# Fitting a nanobody to a LysR family substrate-binding domain

This site on an Actinomycetes LysR family substrate-binding domain-containing protein posed a problem of mixed chemistry: a binder had to cover nonpolar side chains spread over strands and helices while accommodating the charges beside them. All structures and binding outcomes here were computed, and none came from an assay.

Target sequence: MDLVIRTGWTAHNITELLAGRLDAAFVRPPLDDAGLEFRHIAREELLVAVPADHPLARERRLTRGRIAAEPVILWPRENAPGMHDLISRQLWPDGGPRIVREEPDDEQLLLSVAAGTGIAPVPEGRARALRIPGVRLKRVTAPMPTVDLALAHPSANAAPALGGLLSLVDALAGP

Starting nanobody: DVQLQASGGGSVQAGGSLRLSCVASQNISSFVAMGWYRQVPGSQRERVALIVAGVPLYAGSVEGRFTISRDNAKNSIYLQMNNLKPEDSAVYYCRAFVRRDYWGQGTQVTVSS

Computed backbone of the complex, before any changes:
């Protein structure tokens, strides 16, 4: 029996899971866990993408003070409110980011960085896989910012085929 | 429903590199998970590298040496294997999860000391 699974944004997928229209969804914690079970998939370091010709591209690591001075491109908050707020607290603890553009597509987001619109936080694995020309990826000074990825499914009435998906992700959930 | 064709295996000396390819019969942009497993005779199939919801994950034994990637325009996933060791010798299978599991036919990788 085939699963009904979604890889889209967290807020919509939680609604669909609780309504019984999805069997599983990928989410970015934190989020309310009522009625759901979560399986940790990955913790990723959060990098800051800067234009390659920007002075920040020459820094070994970026301080939060340097990051705060820059215009920011982020994903729309409504797509994953918990992740959005977590990123904001980790990178802009003293007043939040100065958001100048919202991009729901991470490739377009990085292209906007390359064009000089602003800087953007991105999970390390995704950013390196995209390899957008004109972007440099910078680490942030301690404490290291991170985001998580999880698989969510209903606590009750888990679909029978869910076991295959869980087995696929479990052995690579490393230390 | 989904067919996966693996290729790129072969023989190489230790320290060498190989690039595996897996071509899917349909658009991979909708795939939930995709990646590579390997198996030596007499052992269980082990996970090597996966892309799960866009996030690459690696087995500890290959991290830093192997890189998984995808090209949506070519409906392909790749495994770049660098600094190969004799213990990497195996049949490598690609796997995809869309709404259920799909497996490729496998491609042999042999690494000589």
């Amino acid at each position: 029996m085939d699963l009904v699974i979604r890889t889209g944004w967290t807020a919509h997928n939680i609604t669909e899971l609780l309504a019984g229209r999805l069997d599983a969804a990928f989410v970015r914690p934190p989020l309310d866990d009522a009625g759901l079970e979560f399986r940790h998939i990955a913790r990723e370091e959060l990098l800051v993408a800067v234009p390659a010709d920007h002075p920040l591209a020459r820094e070994r690591r970026l301080t939060r003070g340097r990051i705060a001075a820059e215009p920011v491109i982020l994903w729309p908050r409504e797509n994953a409110p918990g992740m959005h707020d977590l990123i904001s607290r980790q990178l802009w603890p003293d007043g939040g980011p100065r958001i100048v553009r919202e991009e729901p597509d991470d490739e377009q987001l990085l292209l906007s960085v390359a064009a000089g619109t602003g800087i953007a936080p991105v999970p390390e694995g995704r950013a390196r896989a995209l390899r957008i020309p004109g972007v440099r990826l910078k680490r942030v000074t301690a404490p290291m910012p991170t985001v998580d990825l999880a698989l969510a499914h209903p606590s009750a009435n888990a679909a029978p085929a869910l076991g295959g998906l869980l087995s696929l992700v479990d052995a690579l959930a490393g230390p | 429903d989904v067919q996966l064709q693996a290729s790129g295996g072969g023989s190489v000396q230790a320290g060498g590199s190989l690039r595996l390819s897996c071509v899917a019969s349909q658009n991979i942009s909708s795939f939930v998970a995709m990646g590579w497993y390997r198996q030596v005779p007499g052992s269980q199939r082990e996970r090597v590298a996966l892309i799960v919801a866009g996030v690459p994950l690696y087995a500890g034994s290959v991290e830093g040496r192997f890189t998984i990637s995808r090209d949506n325009a070519k409906n392909s996933i790749y495994l770049q294997m660098n600094n190969l060791k004799p213990e990497d010798s195996a049949v490598y299978y690609c796997r995809a999860f869309v709404r259920r599991d799909y497996w490729g036919q496998g491609t042999q990788v042999t690494v000589s000391s």

Numbering runs sequentially along each chain, without an antibody scheme. Edits were always made to the binder, whose starting sequence was the first running best.

## Mutant 1

Arginine in place of Val32, isoleucine in place of Leu50 and glutamine in place of Arg95 together ranked worse. Val32 had rested against target Ile5 and Phe26, plausibly poor company for a charge, but the mutant could not be placed reliably.

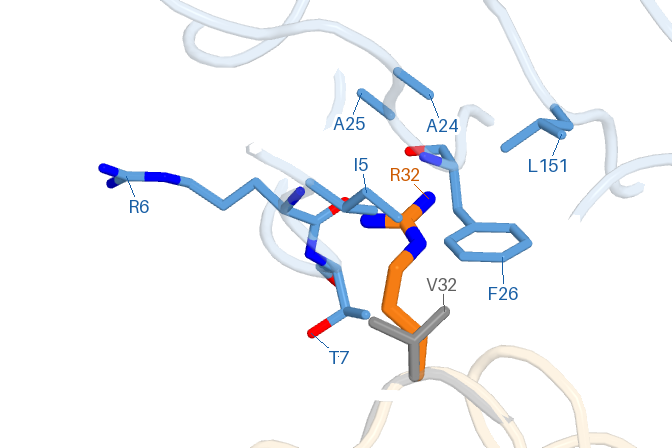
Arginine in place of Val32, overlaid on the earlier pose near target Ile5 and Phe26 (old side chain gray, new orange, target blue). Here and below, any dashes link polar atoms that lie close in one sampled model; only those that persist from model to model count as bonds in the text.

## Mutant 2

Prolines in place of Leu50 and Tyr58, with leucine in place of Phe97, underperformed in silico. No dependable pose emerged. The prolines may have distorted CDR2, or Phe97's packing against target Leu3, Ile5 and Leu165 may have been missed.

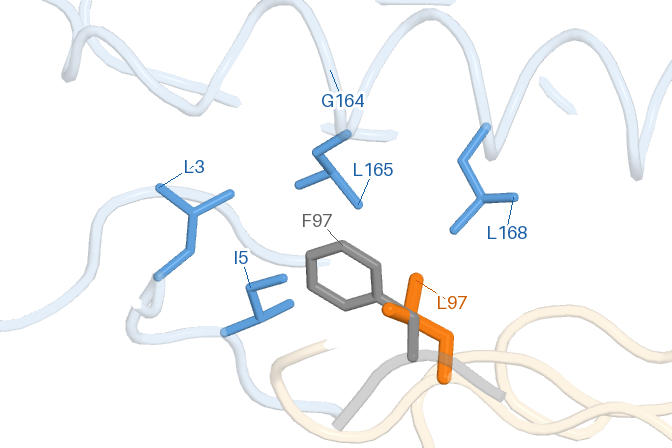
Leucine in place of Phe97, near target Leu3, Ile5 and Leu165.

## Mutant 3

With aspartate in place of Leu57, valine in place of Arg95 and isoleucine in place of Val98, the nanobody was predicted to bind worse. Its placement was uncertain, though aspartate seemed ill suited to Leu57's former partner, target Leu172.

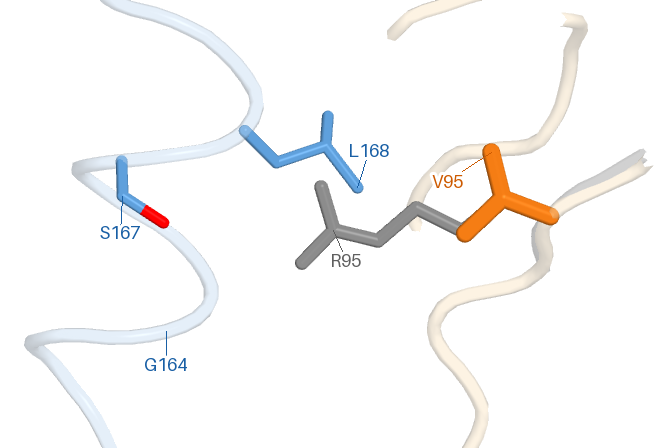
Valine in place of Arg95, overlaid on the earlier pose near target Ser167 and Leu168.

## Mutant 4

Aspartate in place of Ala53, phenylalanine in place of Gly54 and lysine in place of Pro56 ranked about level with the running best and were not kept. Phe54 gained packing against target Arg126 and Ala129, while position 56 left target Gly125, possibly offsetting it.

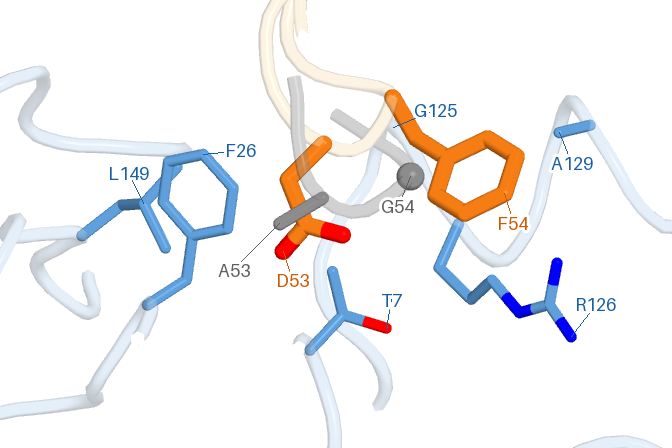
Aspartate in place of Ala53 and phenylalanine in place of Gly54, near target Phe26, Arg126 and Ala129.

## Mutant 5

Serine in place of Gly54 and alanine in place of Tyr58 outperformed the start in silico, giving a new running best. Ser54 only grazed the target, and position 58 made no lasting contact before or after. Binder Arg70 no longer sat near target Arg126, which perhaps eased repulsion, although mutant 4 had shared that change without benefit.

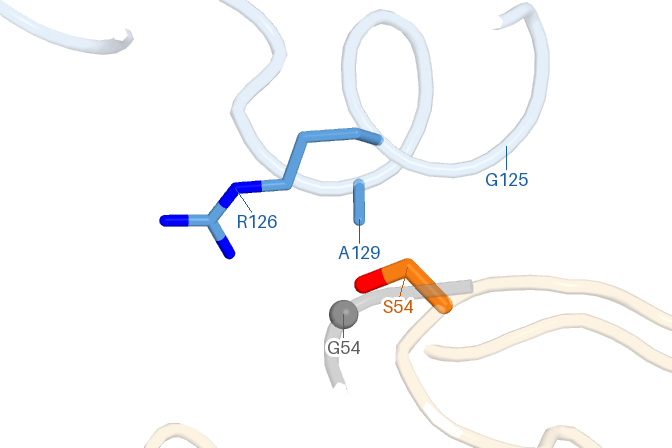
Serine in place of Gly54, near target Gly125, Arg126 and Ala129.

## Mutant 6

Glutamate in place of Asp101 was predicted to be harmful. Asp101 had merely brushed target Gly164 and Leu168, and the mutant's pose was unresolved, so the contacts offered no explanation.

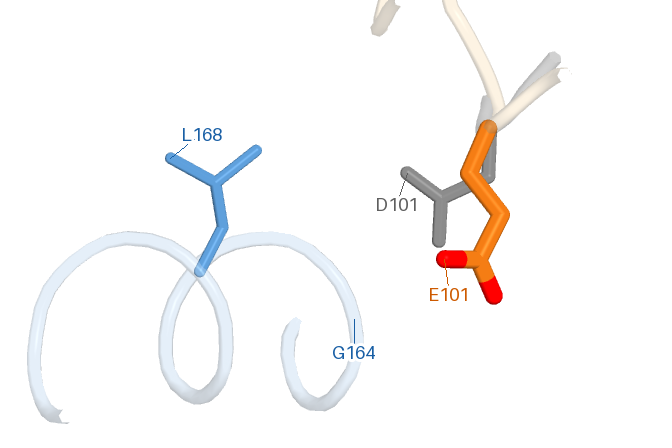
Glutamate in place of Asp101, near target Gly164 and Leu168.

## Mutant 7

Isoleucine in place of Val52, methionine in place of Ala53 and leucine in place of Arg95 ranked better and were carried forward. Ile52 added target Leu168 to its partners, and Met53 reached target Thr7, both staying against target Phe26. The wider packing may have outweighed losing Arg95's hydrogen bond to target Ser167.

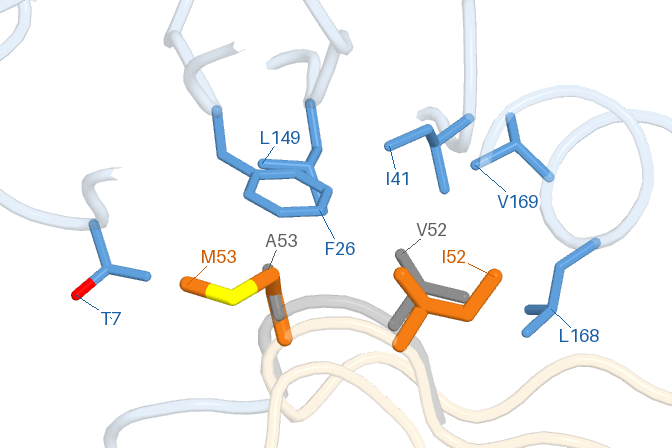
Isoleucine in place of Val52 and methionine in place of Ala53, near target Thr7, Phe26 and Leu168.

## Mutant 8

Phenylalanine in place of Leu57, glycine in place of Ala59 and arginine in place of Phe97 ranked far worse, with no trustworthy pose. Phe97 had lain among target Leu3, Ile5, Leu165 and Leu168, where burying a charge would probably be costly, though the other edits could have contributed.

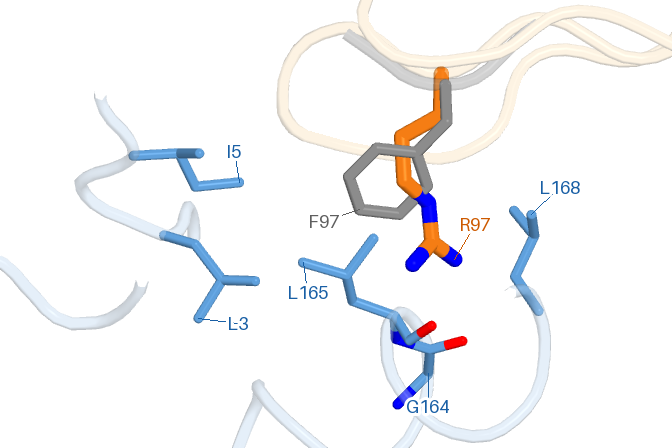
Arginine in place of Phe97, overlaid on the earlier pose near target Leu3, Ile5 and Leu165.

## Mutant 9

A mutant with phenylalanine in place of Ala33 and glutamate in place of Asp101 was predicted to bind better and became the running best. Ala33 had touched only target Leu168, whereas the ring also reached target Phe26, Leu165 and Val169. Binder Tyr37 gained a hydrogen bond to the target backbone. Since Glu101 made little contact and had ranked worse alone, fuller packing by Phe33 was the likelier cause.

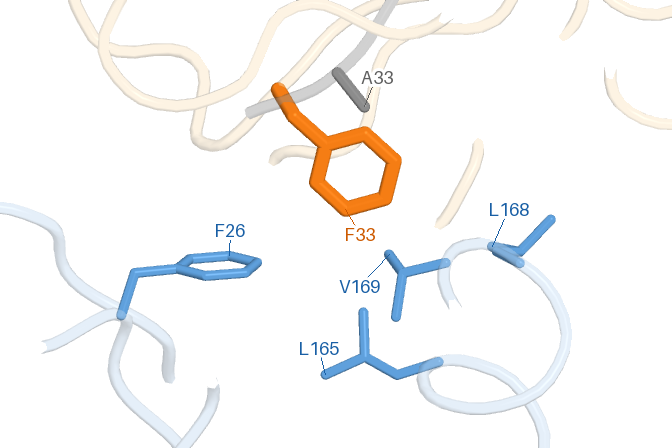
Phenylalanine in place of Ala33, near target Phe26, Leu165, Leu168 and Val169.

## Mutant 10

Aspartate in place of Ser30 was predicted to be harmless but brought no gain and was dropped. Neither side chain engaged the target steadily, which fitted the flat result.

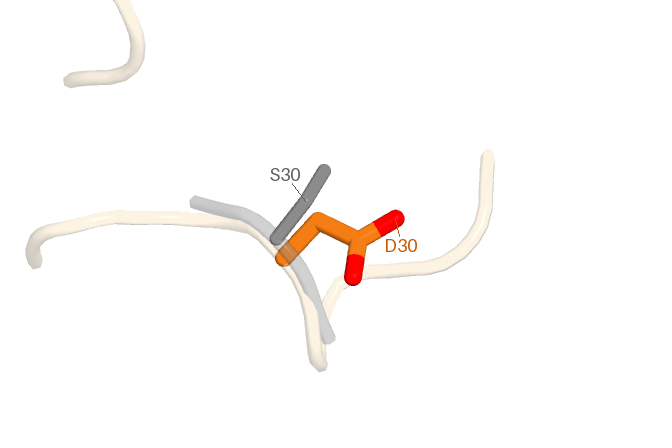
Aspartate in place of Ser30, with no target residue close enough to draw.

## Mutant 11

Threonine in place of Val55 and proline in place of Arg99 underperformed in silico. Thr55 kept valine's packing and added hydrogen bonds to target Arg28 and Glu44. However, Pro99 lost the backbone hydrogen bond to target Leu3. Proline has no amide hydrogen and restricts the backbone, which may have cost more than threonine offered.

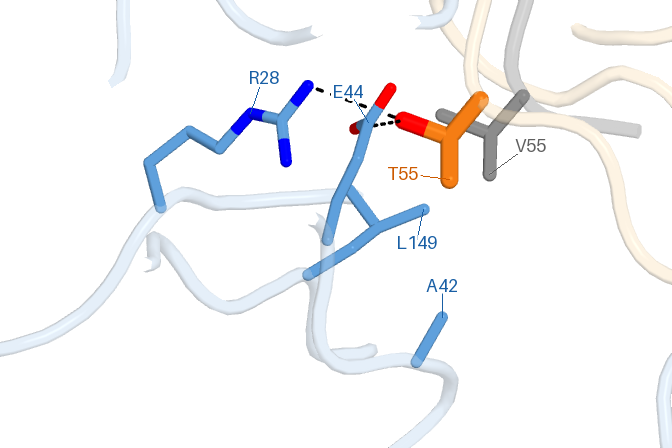
Threonine in place of Val55, near target Arg28, Glu44 and Leu149.

## Mutant 12

Alanine in place of Leu95 was predicted to be very harmful. Leucine had by then settled against target Leu168, which alanine scarcely reached, and binder Phe33 lost target Phe26. Leu95 therefore seemed to support the surrounding packing too.

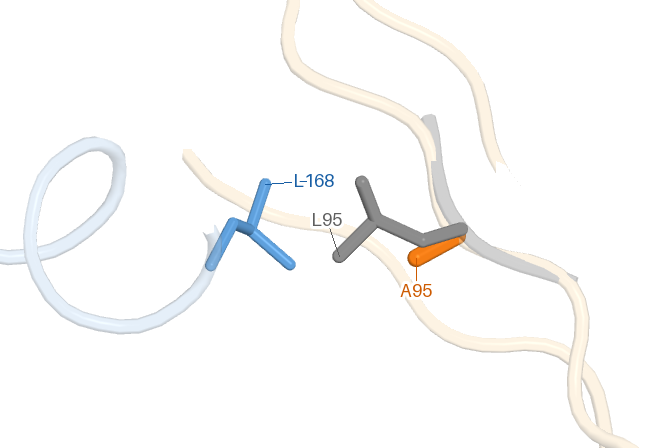
Alanine in place of Leu95 near target Leu168, with the old binder overlaid on the new pose.

## Mutant 13

Leucine in place of Phe97, this time alone, ranked far worse. Of the ring's target partners, Leu3, Ile5, Leu165 and Leu168, leucine retained only Leu165. Being nonpolar was apparently insufficient without the ring's breadth.

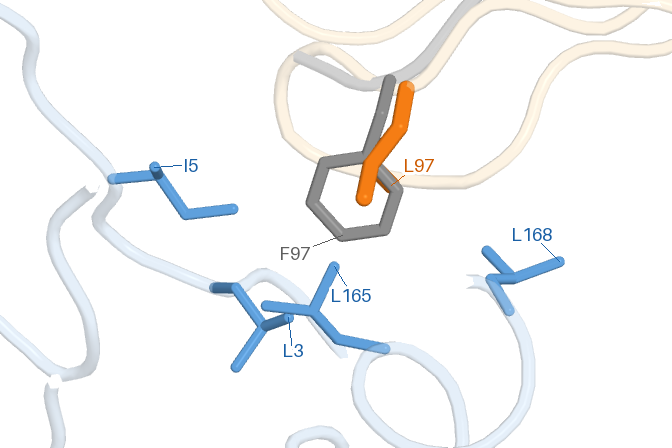
Leucine in place of Phe97, near target Leu3, Ile5, Leu165 and Leu168.

## Mutant 14

With isoleucine in place of Ser54 and leucine in place of Arg99, the nanobody was predicted to bind far worse. Ser54 had leaned on target Arg126, and Arg99's backbone had bonded to target Leu3. Without a reliable new pose, the cause stayed unclear.

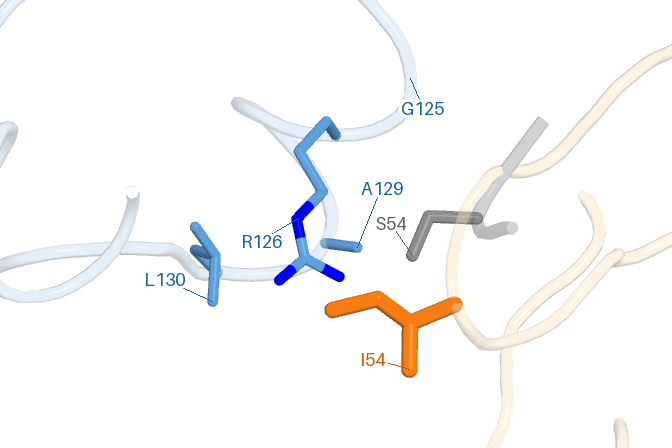
Isoleucine in place of Ser54, near target Gly125, Arg126 and Ala129.

## Mutant 15

Tyrosine in place of Val55 ranked worse. The ring lay against target Arg126 instead of target Glu44 and Leu149, while binder Ile52 and Met53 also lost packing. Tyrosine was probably too bulky for valine's niche.

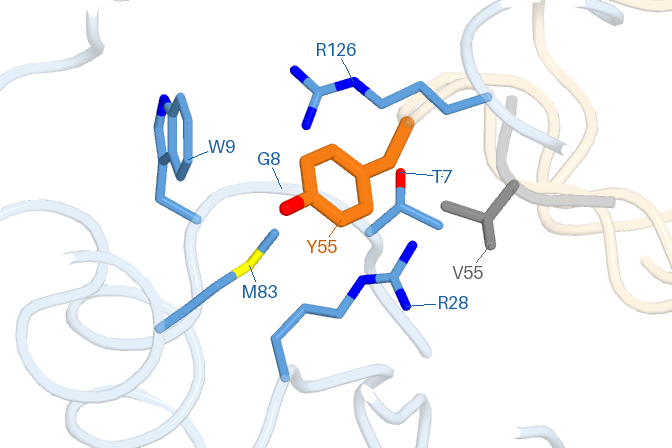
Tyrosine in place of Val55 near target Trp9, Arg28 and Arg126, with the old binder overlaid on the new pose.

## Mutant 16

Lysine in place of Pro56 was predicted to be helpful and joined the running best. Proline had skimmed target Gly125, and lysine had no steady partner, so direct contacts did not explain the gain. The loop may have relaxed, as binder Ser54 switched from target Arg126 to Gly125 and binder Arg70 no longer neighbored target Arg126. In mutant 4, amid different neighbors, the same edit had brought no net gain.

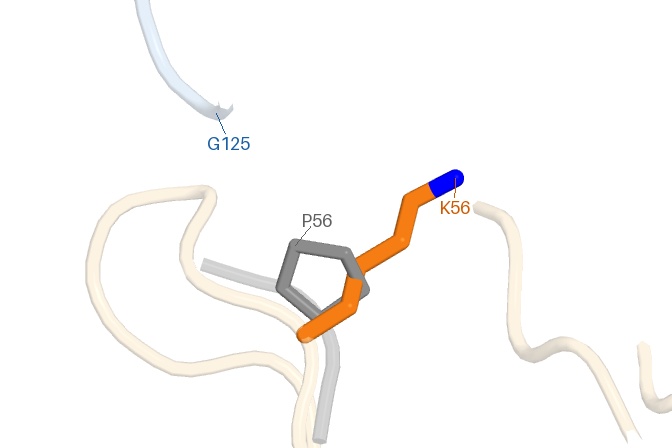
Lysine in place of Pro56, near target Gly125.

## Mutant 17

Alanine in place of Leu50 underperformed badly in silico. Position 50 traded target Val169 for Leu172, binder Phe33 lost target Phe26, and binder Tyr37 lost its hydrogen bond. Leucine's bulk seemed to keep these neighbors aligned with the target.

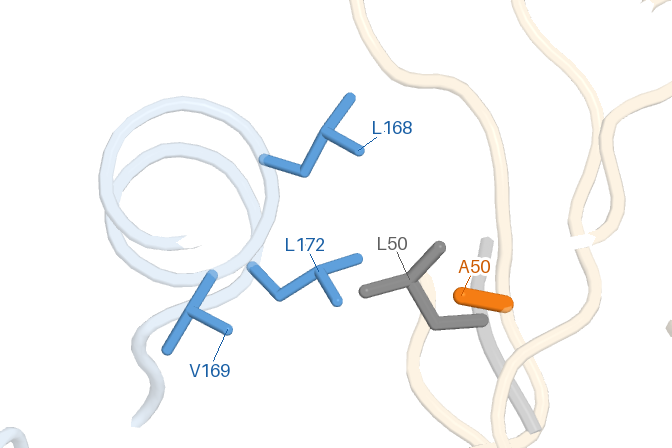
Alanine in place of Leu50, near target Leu168, Val169 and Leu172.

## Mutant 18

Aspartate in place of Val55 and isoleucine in place of Leu57 ranked far worse. The pose shifted: Asp55 left target Leu149 and made a backbone hydrogen bond with target Arg126, while Ile57 moved from target Ile41 and Ala42 to Leu149. Binder Leu50 and Met53 lost packing, possibly because the new charge avoided a nonpolar seat.

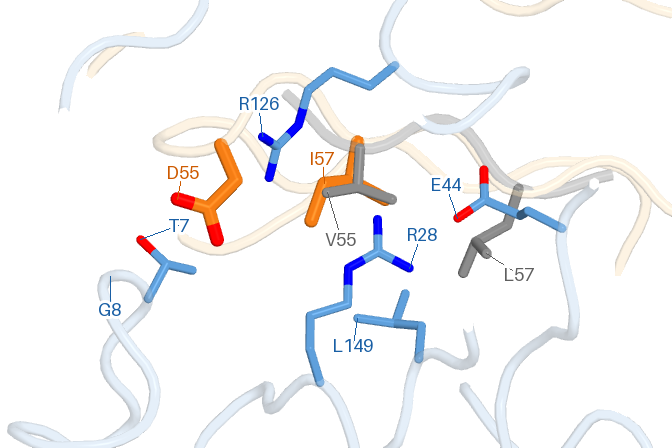
Aspartate in place of Val55 and isoleucine in place of Leu57 near target Arg126 and Leu149, with the old binder overlaid on the new pose.

## What the predictions favored

Mutant 16 was the overall best and ranked far better than the start, with a moderately confident predicted interface. It carried the new residues Phe33, Ile52, Met53, Ser54, Lys56, Ala58, Leu95 and Glu101.

Final sequence: DVQLQASGGGSVQAGGSLRLSCVASQNISSFVFMGWYRQVPGSQRERVALIIMSVKLAAGSVEGRFTISRDNAKNSIYLQMNNLKPEDSAVYYCLAFVRREYWGQGTQVTVSS

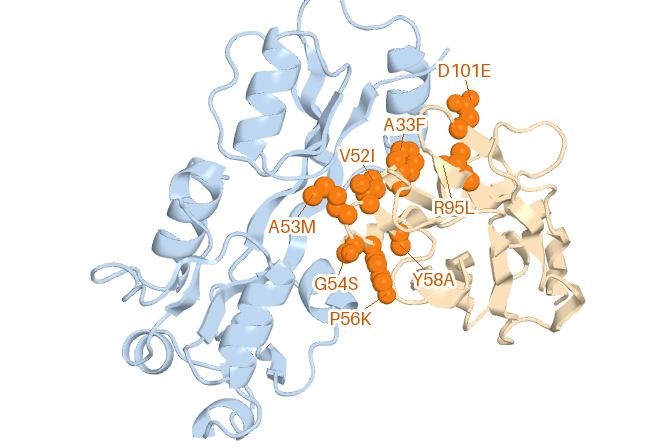
The final complex, with the target pale blue, the binder pale orange and side chains changed from the start as orange spheres.

The predictions favored a well-filled nonpolar core over target Ile5, Phe26, Leu165, Leu168 and Val169. On the binder, single edits supported an aromatic ring at 97 and leucine's bulk at 50 and 95, while combined edits suggested phenylalanine at 33 and larger nonpolar residues at 52 and 53. Compact valine at 55 suited target Leu149, and binder Tyr37, Arg47 and Arg99 supplied hydrogen bonds to the target backbone.

Charge was tolerated at binder positions 30 and 56, away from steady contact. The predictions argued against shrinking the core or putting a large ring at 55. Less firmly, because those edits came in groups, they also disfavored proline at 50 or 99 and charges at the nonpolar contact positions 32, 55, 57 and 97.